Reading the interface of a minibinder against a deazaflavin-dependent oxidoreductase

The surface covered by this binder runs across several strands and their neighbouring loops and helices, mixing nonpolar side chains with polar and charged ones. It belongs to a nitroreductase family deazaflavin-dependent oxidoreductase from Fodinicola feengrottensis. The binder has 69 residues and begins with its first helix lying against the target. Every structure and outcome here is a computed prediction, and none has been checked by experiment.

Target sequence: MTSARTTARSRVDPFKGAPLVLVHHVGAKSGKERIAPLAYDIDGDNVIIIASKGGTPENPAWFHNLVANPDTKIELGPDVIEVTAEPLTEGEERARLYQQMADKMPNFHEYQKNTDRLIPVVVLHRK

Starting binder sequence: MFENLDEEDIQNMRDAVFQMFEIMEASLEVEMEENGFSEEEKEIVFSKIDDVKKVVSKFFDKLLEEVRQ

Predicted complex (target, then binder):
């Protein structure tokens, strides 16, 4: 019945409201298995991640690694889920999914404004 | 210890750190808005985060220079 509730003064938890997924990816040159902590969105049954790298001119290494080895696994809380990564580098679906995520997490609007590259969206299809 | 890390290892560490900054920035903007922070207060917080990101970036630049010799 009674739950412990923190009634302390307003505490801003810098990670509360941002969903976190752990994406496994394999180094395209090294073959090393690596894990990227990423913000994500959901679209239907699919997990959505964005290769923003803070709006810098280059895509992050995990993006290139997922292109090279798209069958991988992710960790969503306690769940380990096998997925196939589909990169979207252009087009209306990329734009729709980017906008959807940026509407929830406005920092992604700023990343897009800060770079000339079209930031890829990756759709993680559950197997 | 760093002598066993190659350039790819350090680049992946950098990517991971900056992905965590992105996650934190996403959460902070939403939480600060819900807690009634002004745009000025939010700008102060994000400016300080940007300062930290610059220091971290320089740290990784130095590590990459050492590995590349």
């Amino acid at each position: 019945m009674t739950s412990a509730r923190t009634t302390a003064r307003s505490r801003v938890d810098p990670f509360k409201g941002a969903p976190l997924v752990l994406v496994h990816h394999v180094g395209a040159k090294s073959g090393k298995e690596r894990i990227a902590p990423l913000a994500y969105d959901i679209d239907g049954d699919n997990v959505i991640i964005i290769a923003s790298k803070g709006g810098t001119p280059e895509n992050p290494a995990w993006f290139h690694n997922l292109v090279a080895n798209p069958d991988t696994k992710i960790e969503l809380g306690p769940d380990v889920i096998e997925v196939t990564a589909e990169p979207l580098t252009e087009g209306e679906e990329r734009a729709r999914l980017y906008q959807q995520m940026a509407d929830k997490m406005p920092n992604f609007h700023e990343y897009q404004k800060n770079t000339d590259r079209l930031i890829p969206v990756v759709v993680l299809h559950r197997k | 210890m760093f002598e066993n890390l190659d350039e790819e290892d350090i680049q992946n560490m950098r990517d991971a750190v900056f992905q965590m900054f992105e996650i934190m920035e996403a959460s902070l903007e939403v939480e600060m808005e819900e807690n009634g922070f002004s745009e000025e207060e939010k700008e102060i917080v994000f400016s300080k985060i940007d300062d930290v990101k610059k220091v971290v970036s320089k740290f990784f630049d130095k590590l990459l220079e050492e590995v590349r010799q």

Each round mutates the best design so far and is compared with it. Mutated positions always belong to the binder.

1. Q: In the first helix, E8 bonds to target S30 and forms a salt bridge with R34, E29 rests on target P106, and E31 on target K16. What happens with E to P at position 8, E to D at position 29 and E to L at position 31? A: The variant is predicted to bind far worse, and the starting design stays. No reliable placement on the target emerges. Proline cannot replace the salt bridge and may disturb the helix, though any of the three mutations could contribute.

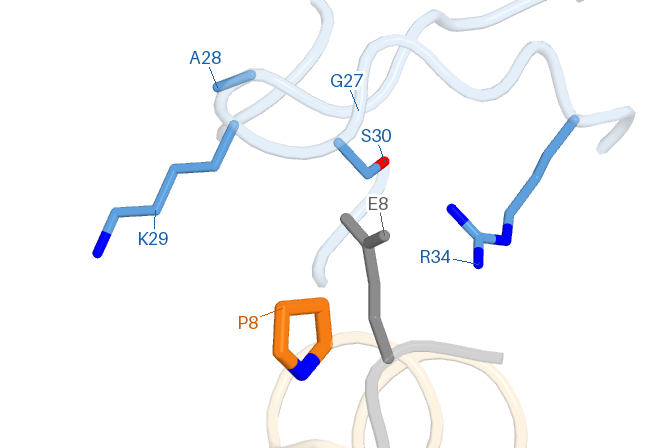
E to P at position 8, near target S30 and R34, with the old side chain gray, the new one orange and target residues blue. Here and below, any dashes link polar atoms that lie close in one sampled model; the text goes by what most predictions agree on, which may be fewer bonds.

2. Q: Near E8 and its polar contacts, binder Q19 lies against target L38, and M20 against target F15 and P37. What follows from E to Q at position 8, Q to D at position 19 and M to F at position 20? A: The predicted effect is strongly negative, so the set is dropped. The model cannot settle on a binding position. One charge is removed from beside target R34 and another is placed against a leucine, both plausible costs.

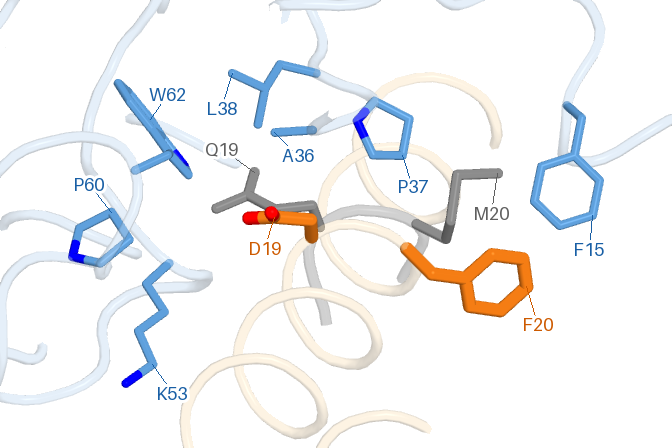
Q to D at position 19 and M to F at position 20, with target F15, P37 and L38.

3. Q: Binder Q19 touches target L38, I23 touches target F15, P37, L38 and A39, and D50, in the second helix, has no lasting contact. How do Q to I at position 19, I to F at position 23 and D to K at position 50 fare? A: This design is predicted to bind better and becomes the best so far. I19 covers target P37 and L38, F23 meets target L20, L38 and A39, and K50 reaches target N114. The binder shifts, with E8 leaving target R34 for G27 and K29, and M20 leaving target F15. A better nonpolar fit is a likely reason, although no mutation can be credited separately.

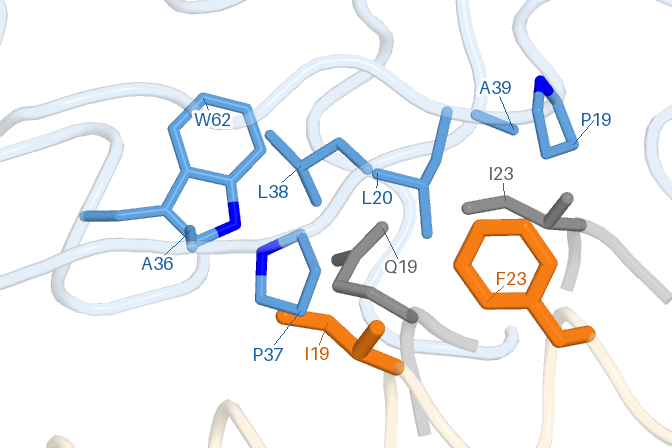
I to F at position 23 and Q to I at position 19, with target L20, P37, L38 and A39.

4. Q: Binder R14 lies against the similarly charged target K53, and N35 holds no contact. E22 hydrogen-bonds to target S52 and the backbone of target K53 and G54. What comes of R to W at position 14, E to Q at position 22 and N to S at position 35? A: The trio is predicted to be tolerated, with no real gain, and is not kept. W14 still touches target K53, and S35 stays free. Q22 retains the bonds to target S52 and G54, suggesting that a neutral side chain of similar reach can serve here.

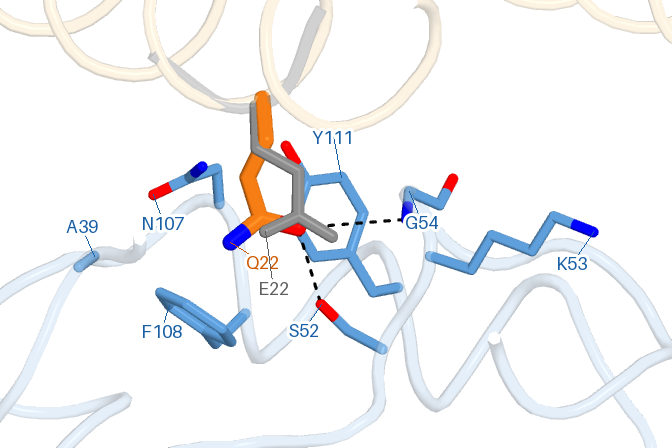
E to Q at position 22, with target S52, K53, G54 and F108.

5. Q: Binder E8 bonds to the target loop at K29 and S30, F23 sits on target L20, L38 and A39, and E25 bonds to target Y111. What about E to L at position 8, F to E at position 23 and E to M at position 25? A: These mutations are predicted to be very damaging and are discarded. No dependable complex is found. Each probably mismatches its surroundings: two hydrogen-bonding side chains turn nonpolar, while a charge lands on a nonpolar patch.

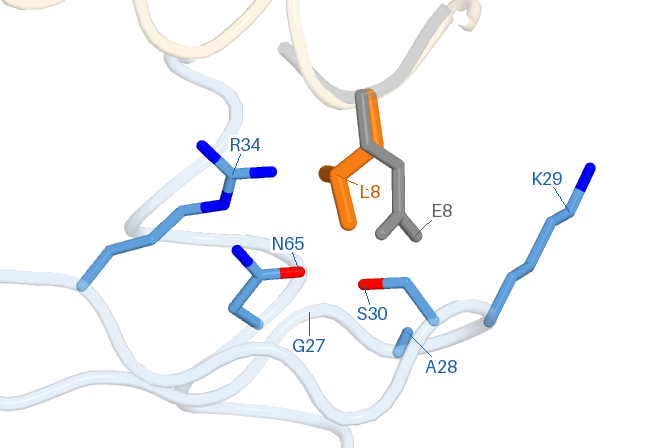
E to L at position 8, overlaid on the earlier design's pose, with target G27, K29 and S30.

6. Q: Binder E22 reaches target S52, K53 and G54 and leans on target Y111. What does E to S at position 22 do alone? A: The variant is predicted to bind worse, so glutamate remains. S22 touches and hydrogen-bonds to target Y111 but loses the other partners. Serine seems too short to reach the loop that both glutamate and glutamine engage.

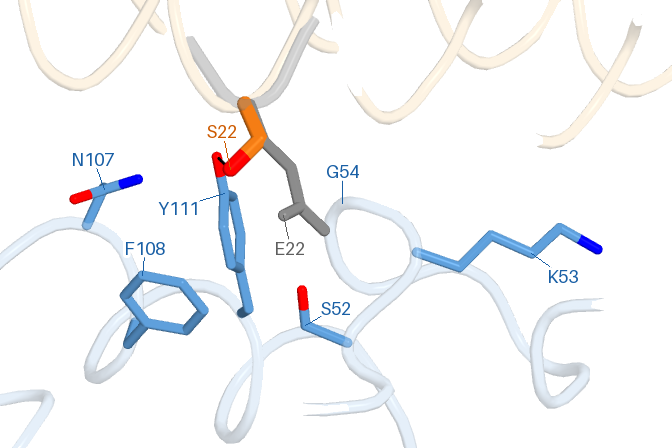
E to S at position 22, with target S52, K53, G54 and Y111.

7. Q: The binder's own K53, in the second helix, hydrogen-bonds to the backbone of target G54. What is the effect of K to H at position 53? A: The predicted effect is sharply negative, and lysine stays. The binder has no trustworthy placement, so contacts cannot explain the loss. In this sequence, the shorter, stiffer histidine may struggle to take over from lysine.

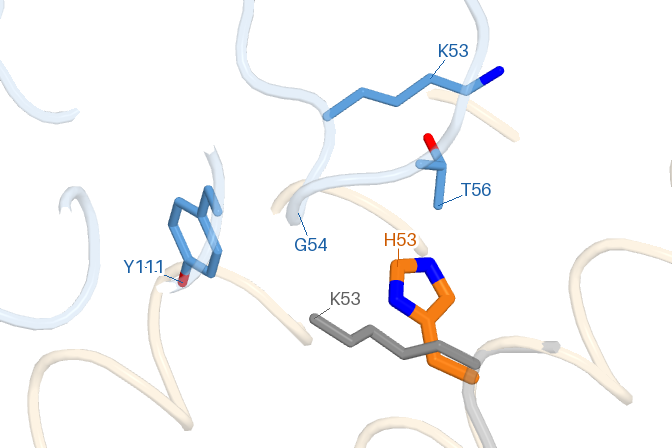
K to H at position 53, overlaid on the earlier design's pose, with target G54, T56 and Y111.

8. Q: Binder E34, late in the first helix, has no steady partner on the target. How does E to Q at position 34 turn out? A: Predicted binding is essentially unchanged, and the mutation is left behind. Q34 finds no partner either, which probably explains why removing the charge matters so little.

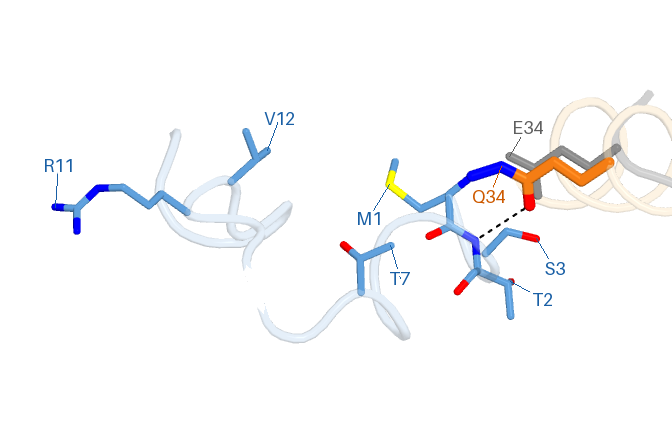
E to Q at position 34, with target T7, R11 and V12.

9. Q: Binder R14 touches target K53, D15 nestles against target P60, A61 and W62 and bonds to the backbone of the last two, and S27 grazes target F15. What results from R to M at position 14, D to N at position 15 and S to D at position 27? A: Binding is predicted to be much worse, and none is adopted. The model gives no convincing arrangement. Since position 14 accepted tryptophan, suspicion falls more on weakened backbone bonding at 15 or the new charge at 27.

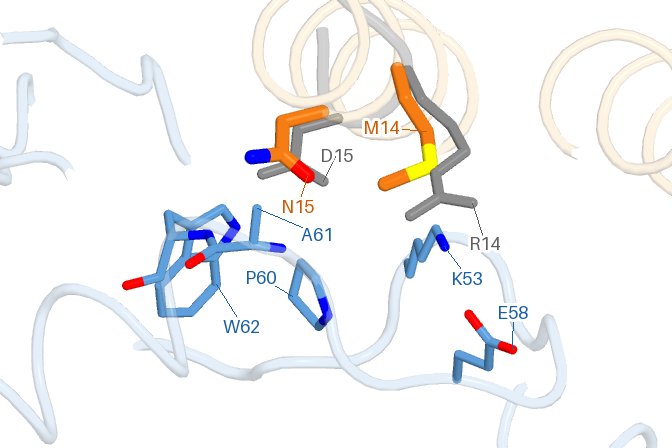
D to N at position 15 and R to M at position 14, overlaid on the earlier design's pose, with target K53, P60, A61 and W62.

10. Q: Binder A16, in the first helix, makes no persistent contact in the current pose. What happens with A to M at position 16? A: The mutation is predicted to be advantageous and joins the best design so far. M16 settles against target P37. Its longer nonpolar side chain probably spans a gap that alanine leaves open.

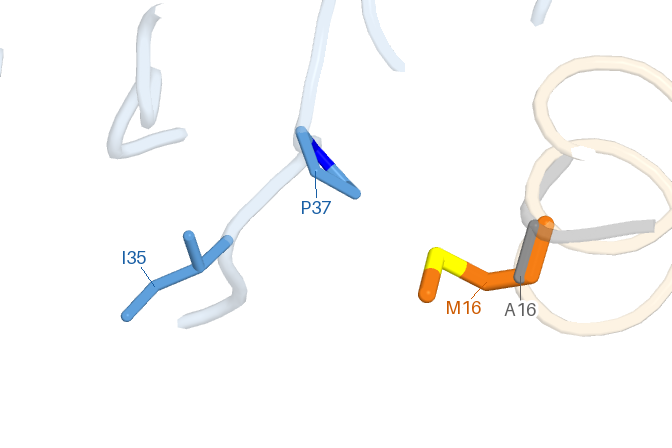
A to M at position 16, with target I35 and P37.

11. Q: Binder F21 only brushes target Y111. What follows from F to L at position 21? A: Leucine is predicted to be tolerated but brings no advantage, so it is not carried forward. L21 has no steady contact, and binder K50 loses touch with target N114. Neither contact appears to matter much here.

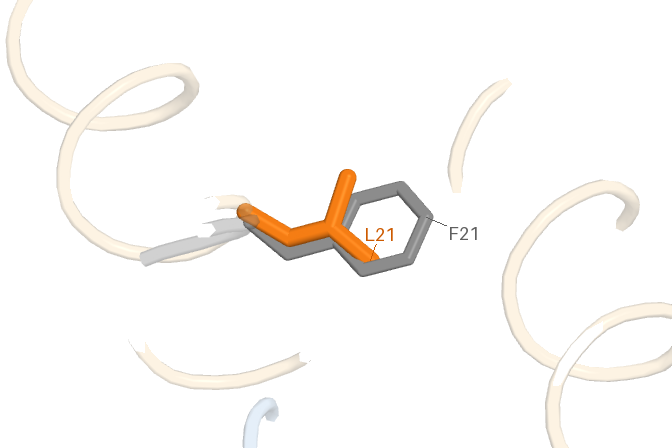
F to L at position 21, with no target residue near enough to draw.

12. Q: Binder F23 covers target L20, L38 and A39, while E34 and E39 have no stable partners. How do F to I at position 23, E to Q at position 34 and E to Y at position 39 fare? A: The predicted effect is negative, and the best design so far stands. I23 retains only target L20, and Q34 and Y39 remain unengaged. Reduced coverage at 23 is a likely cause, though the tyrosine could also contribute.

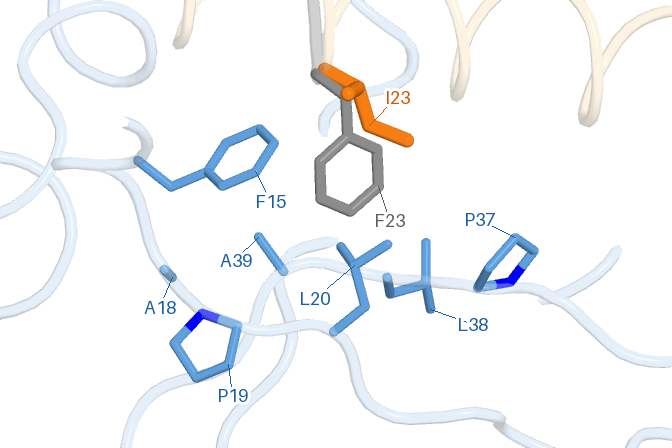
F to I at position 23, with target L20, L38 and A39.

13. Q: Binder I19 rests on target P37 and L38, F21 skims target Y111, and S27 skims target P14 and F15. What comes of I to L at position 19, F to W at position 21 and S to N at position 27? A: The combination is predicted to be highly damaging and is set aside. L19 keeps the same partners, while W21 and N27 hold none. Binder D15 also stops packing on target W62, and the backbone of binder E22 loses its bond to target N107. These modest changes do not clearly explain so large a drop.

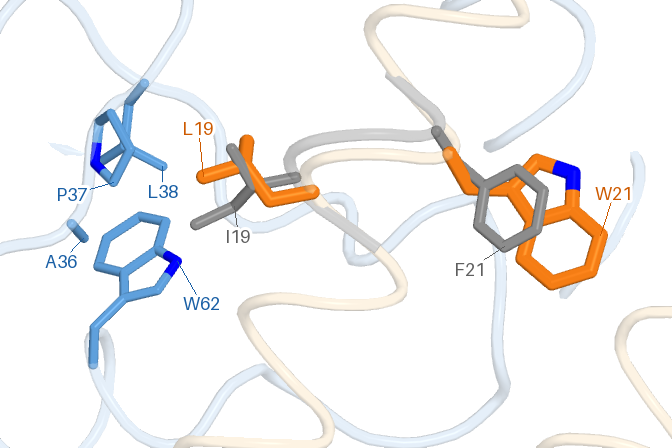
I to L at position 19 and F to W at position 21, with target P37, L38 and W62.

14. Q: Binder D6, in the opening loop, and E34 lack steady contacts, and Q11 lightly touches target A61. What about D to S at position 6, Q to S at position 11 and E to R at position 34? A: This variant is predicted to bind worse and is not kept. The new residues are as loosely engaged as the old, while binder E29 leaves target P106. The contacts offer little explanation, though R34 of the binder might be repelled by nearby target arginines.

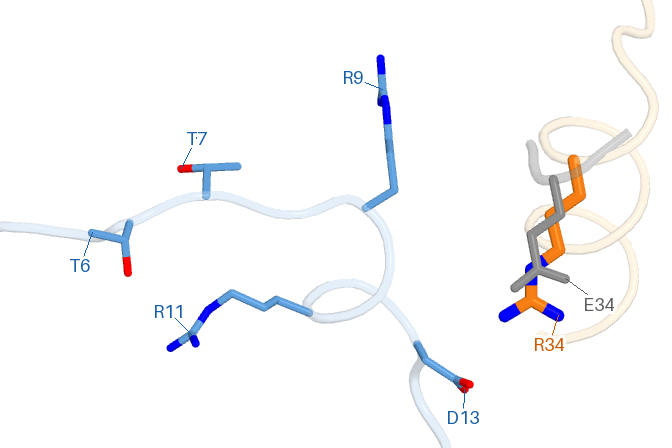
E to R at position 34, with target R9, R11 and D13.

15. Q: Binder E29 lies on target P106, while M20 and the loop residue G36 hold no contact. What results from M to R at position 20, E to W at position 29 and G to A at position 36? A: The predicted effect is about neutral, so nothing is carried over. W29 still meets target P106, and R20 and A36 stay free. Binder I19 gains target A36, and the backbone bond from binder E22 to target N107 disappears, so that bond seems dispensable.

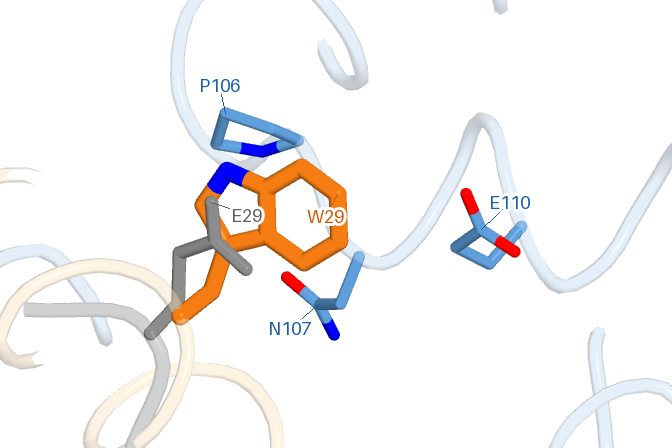
E to W at position 29, with target P106, N107 and E110.

16. Q: Binder E25 packs against and hydrogen-bonds to target Y111, which F21 just touches, and A26 grazes target M105 and N107. What happens with F to L at position 21, E to A at position 25 and A to S at position 26? A: Far worse binding is predicted, and the set is rejected. L21 has no partner, A25 merely brushes target N107, S26 keeps alanine's faint contacts, and binder E29 leaves target P106. Because L21 was harmless alone, the lost bond to target Y111 or serine's poorer helix preference is the likelier cause.

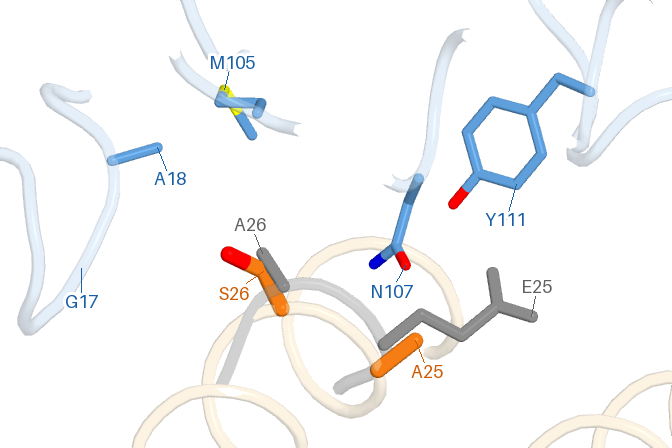
A to S at position 26 and E to A at position 25, with target M105, N107 and Y111.

17. Q: Binder I19 sits on target P37 and L38, while N35 and E39 make no lasting contact. How do I to M at position 19, N to Y at position 35 and E to Y at position 39 turn out? A: Together they are predicted to be damaging, and they are dropped. M19 adds target A36, but neither tyrosine finds a partner. Binder E29 and K50 lose target P106 and N114, and binder E43 approaches the similarly charged target E110. These distant changes may outweigh the added packing.

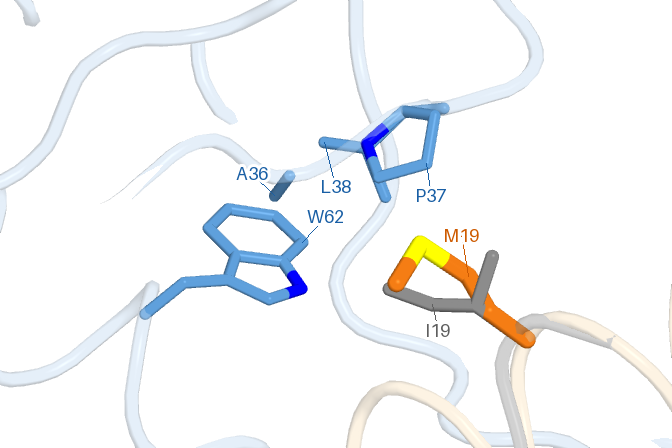
I to M at position 19, with target A36, P37 and L38.

18. Q: Binder V30, in the first helix, and F46, in the second, have no steady contacts, and binder K53 bonds to the backbone of target G54. What follows from V to K at position 30, F to Y at position 46 and K to H at position 53? A: The predicted effect is positive, and all three are kept. K30 stays free, Y46 meets target E110, and H53 both bonds to and packs against target G54. Binder S27 settles on target P14, while E25 packs less on target Y111 but keeps its bond. Histidine alone was very damaging in round 7, so its effect apparently depends on context, perhaps on Y46, K30 or the earlier M16.

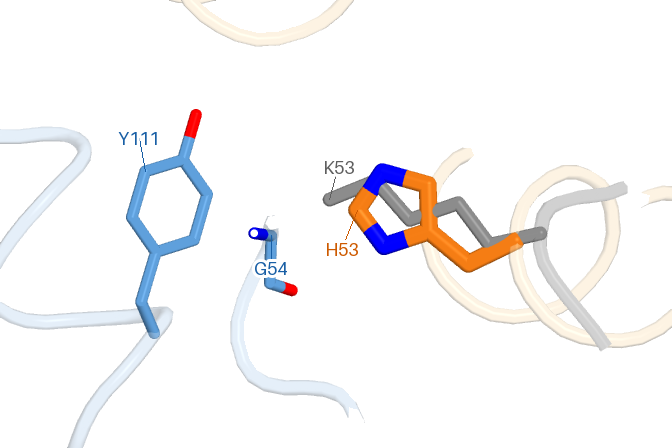
K to H at position 53, with target G54 and Y111.

The design from round 18 is the best overall. It carries M16, I19, F23, K30, Y46, K50 and H53, has a confidently modelled interface, and is predicted to bind far better than the start.

Final binder sequence: MFENLDEEDIQNMRDMVFIMFEFMEASLEKEMEENGFSEEEKEIVYSKIKDVHKVVSKFFDKLLEEVRQ

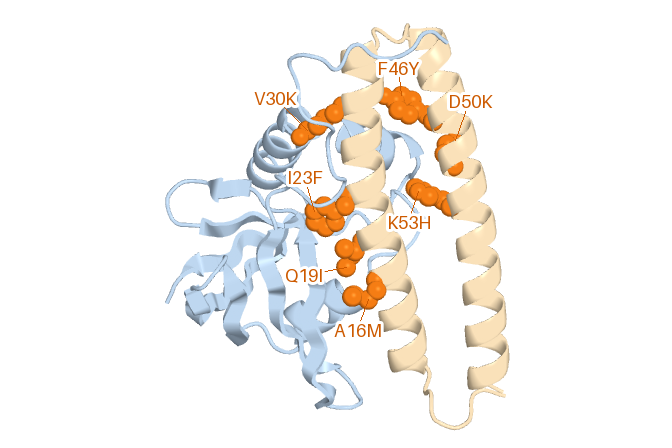
The whole final complex, with the target pale blue, the binder pale orange and side chains that differ from the start as orange spheres.

The predictions favor a first helix that lays nonpolar side chains over target L20 and A36 to A39: methionine at binder position 16, isoleucine at 19 and phenylalanine at 23. Only the methionine's benefit is isolated.

Around this patch, they favor polar side chains that reach their partners. Binder position 22 needs the length of glutamate or glutamine to engage target S52 and G54. Binder E8 bonds to target K29 and S30, D15 to the backbone of target A61 and W62, and E25 to target Y111; every variant replacing one of these is predicted to bind far worse, though always alongside other mutations. Binder D9 pairs with target K32 and R34, and Y46, K50 and H53 add contacts from the second helix.

The predictions argue against shortening position 22, placing acidic residues at 19 or 23, and enlarging S27, although the last two lessons rest on combined mutations. They also caution against assuming that histidine at 53 will suit every surrounding sequence.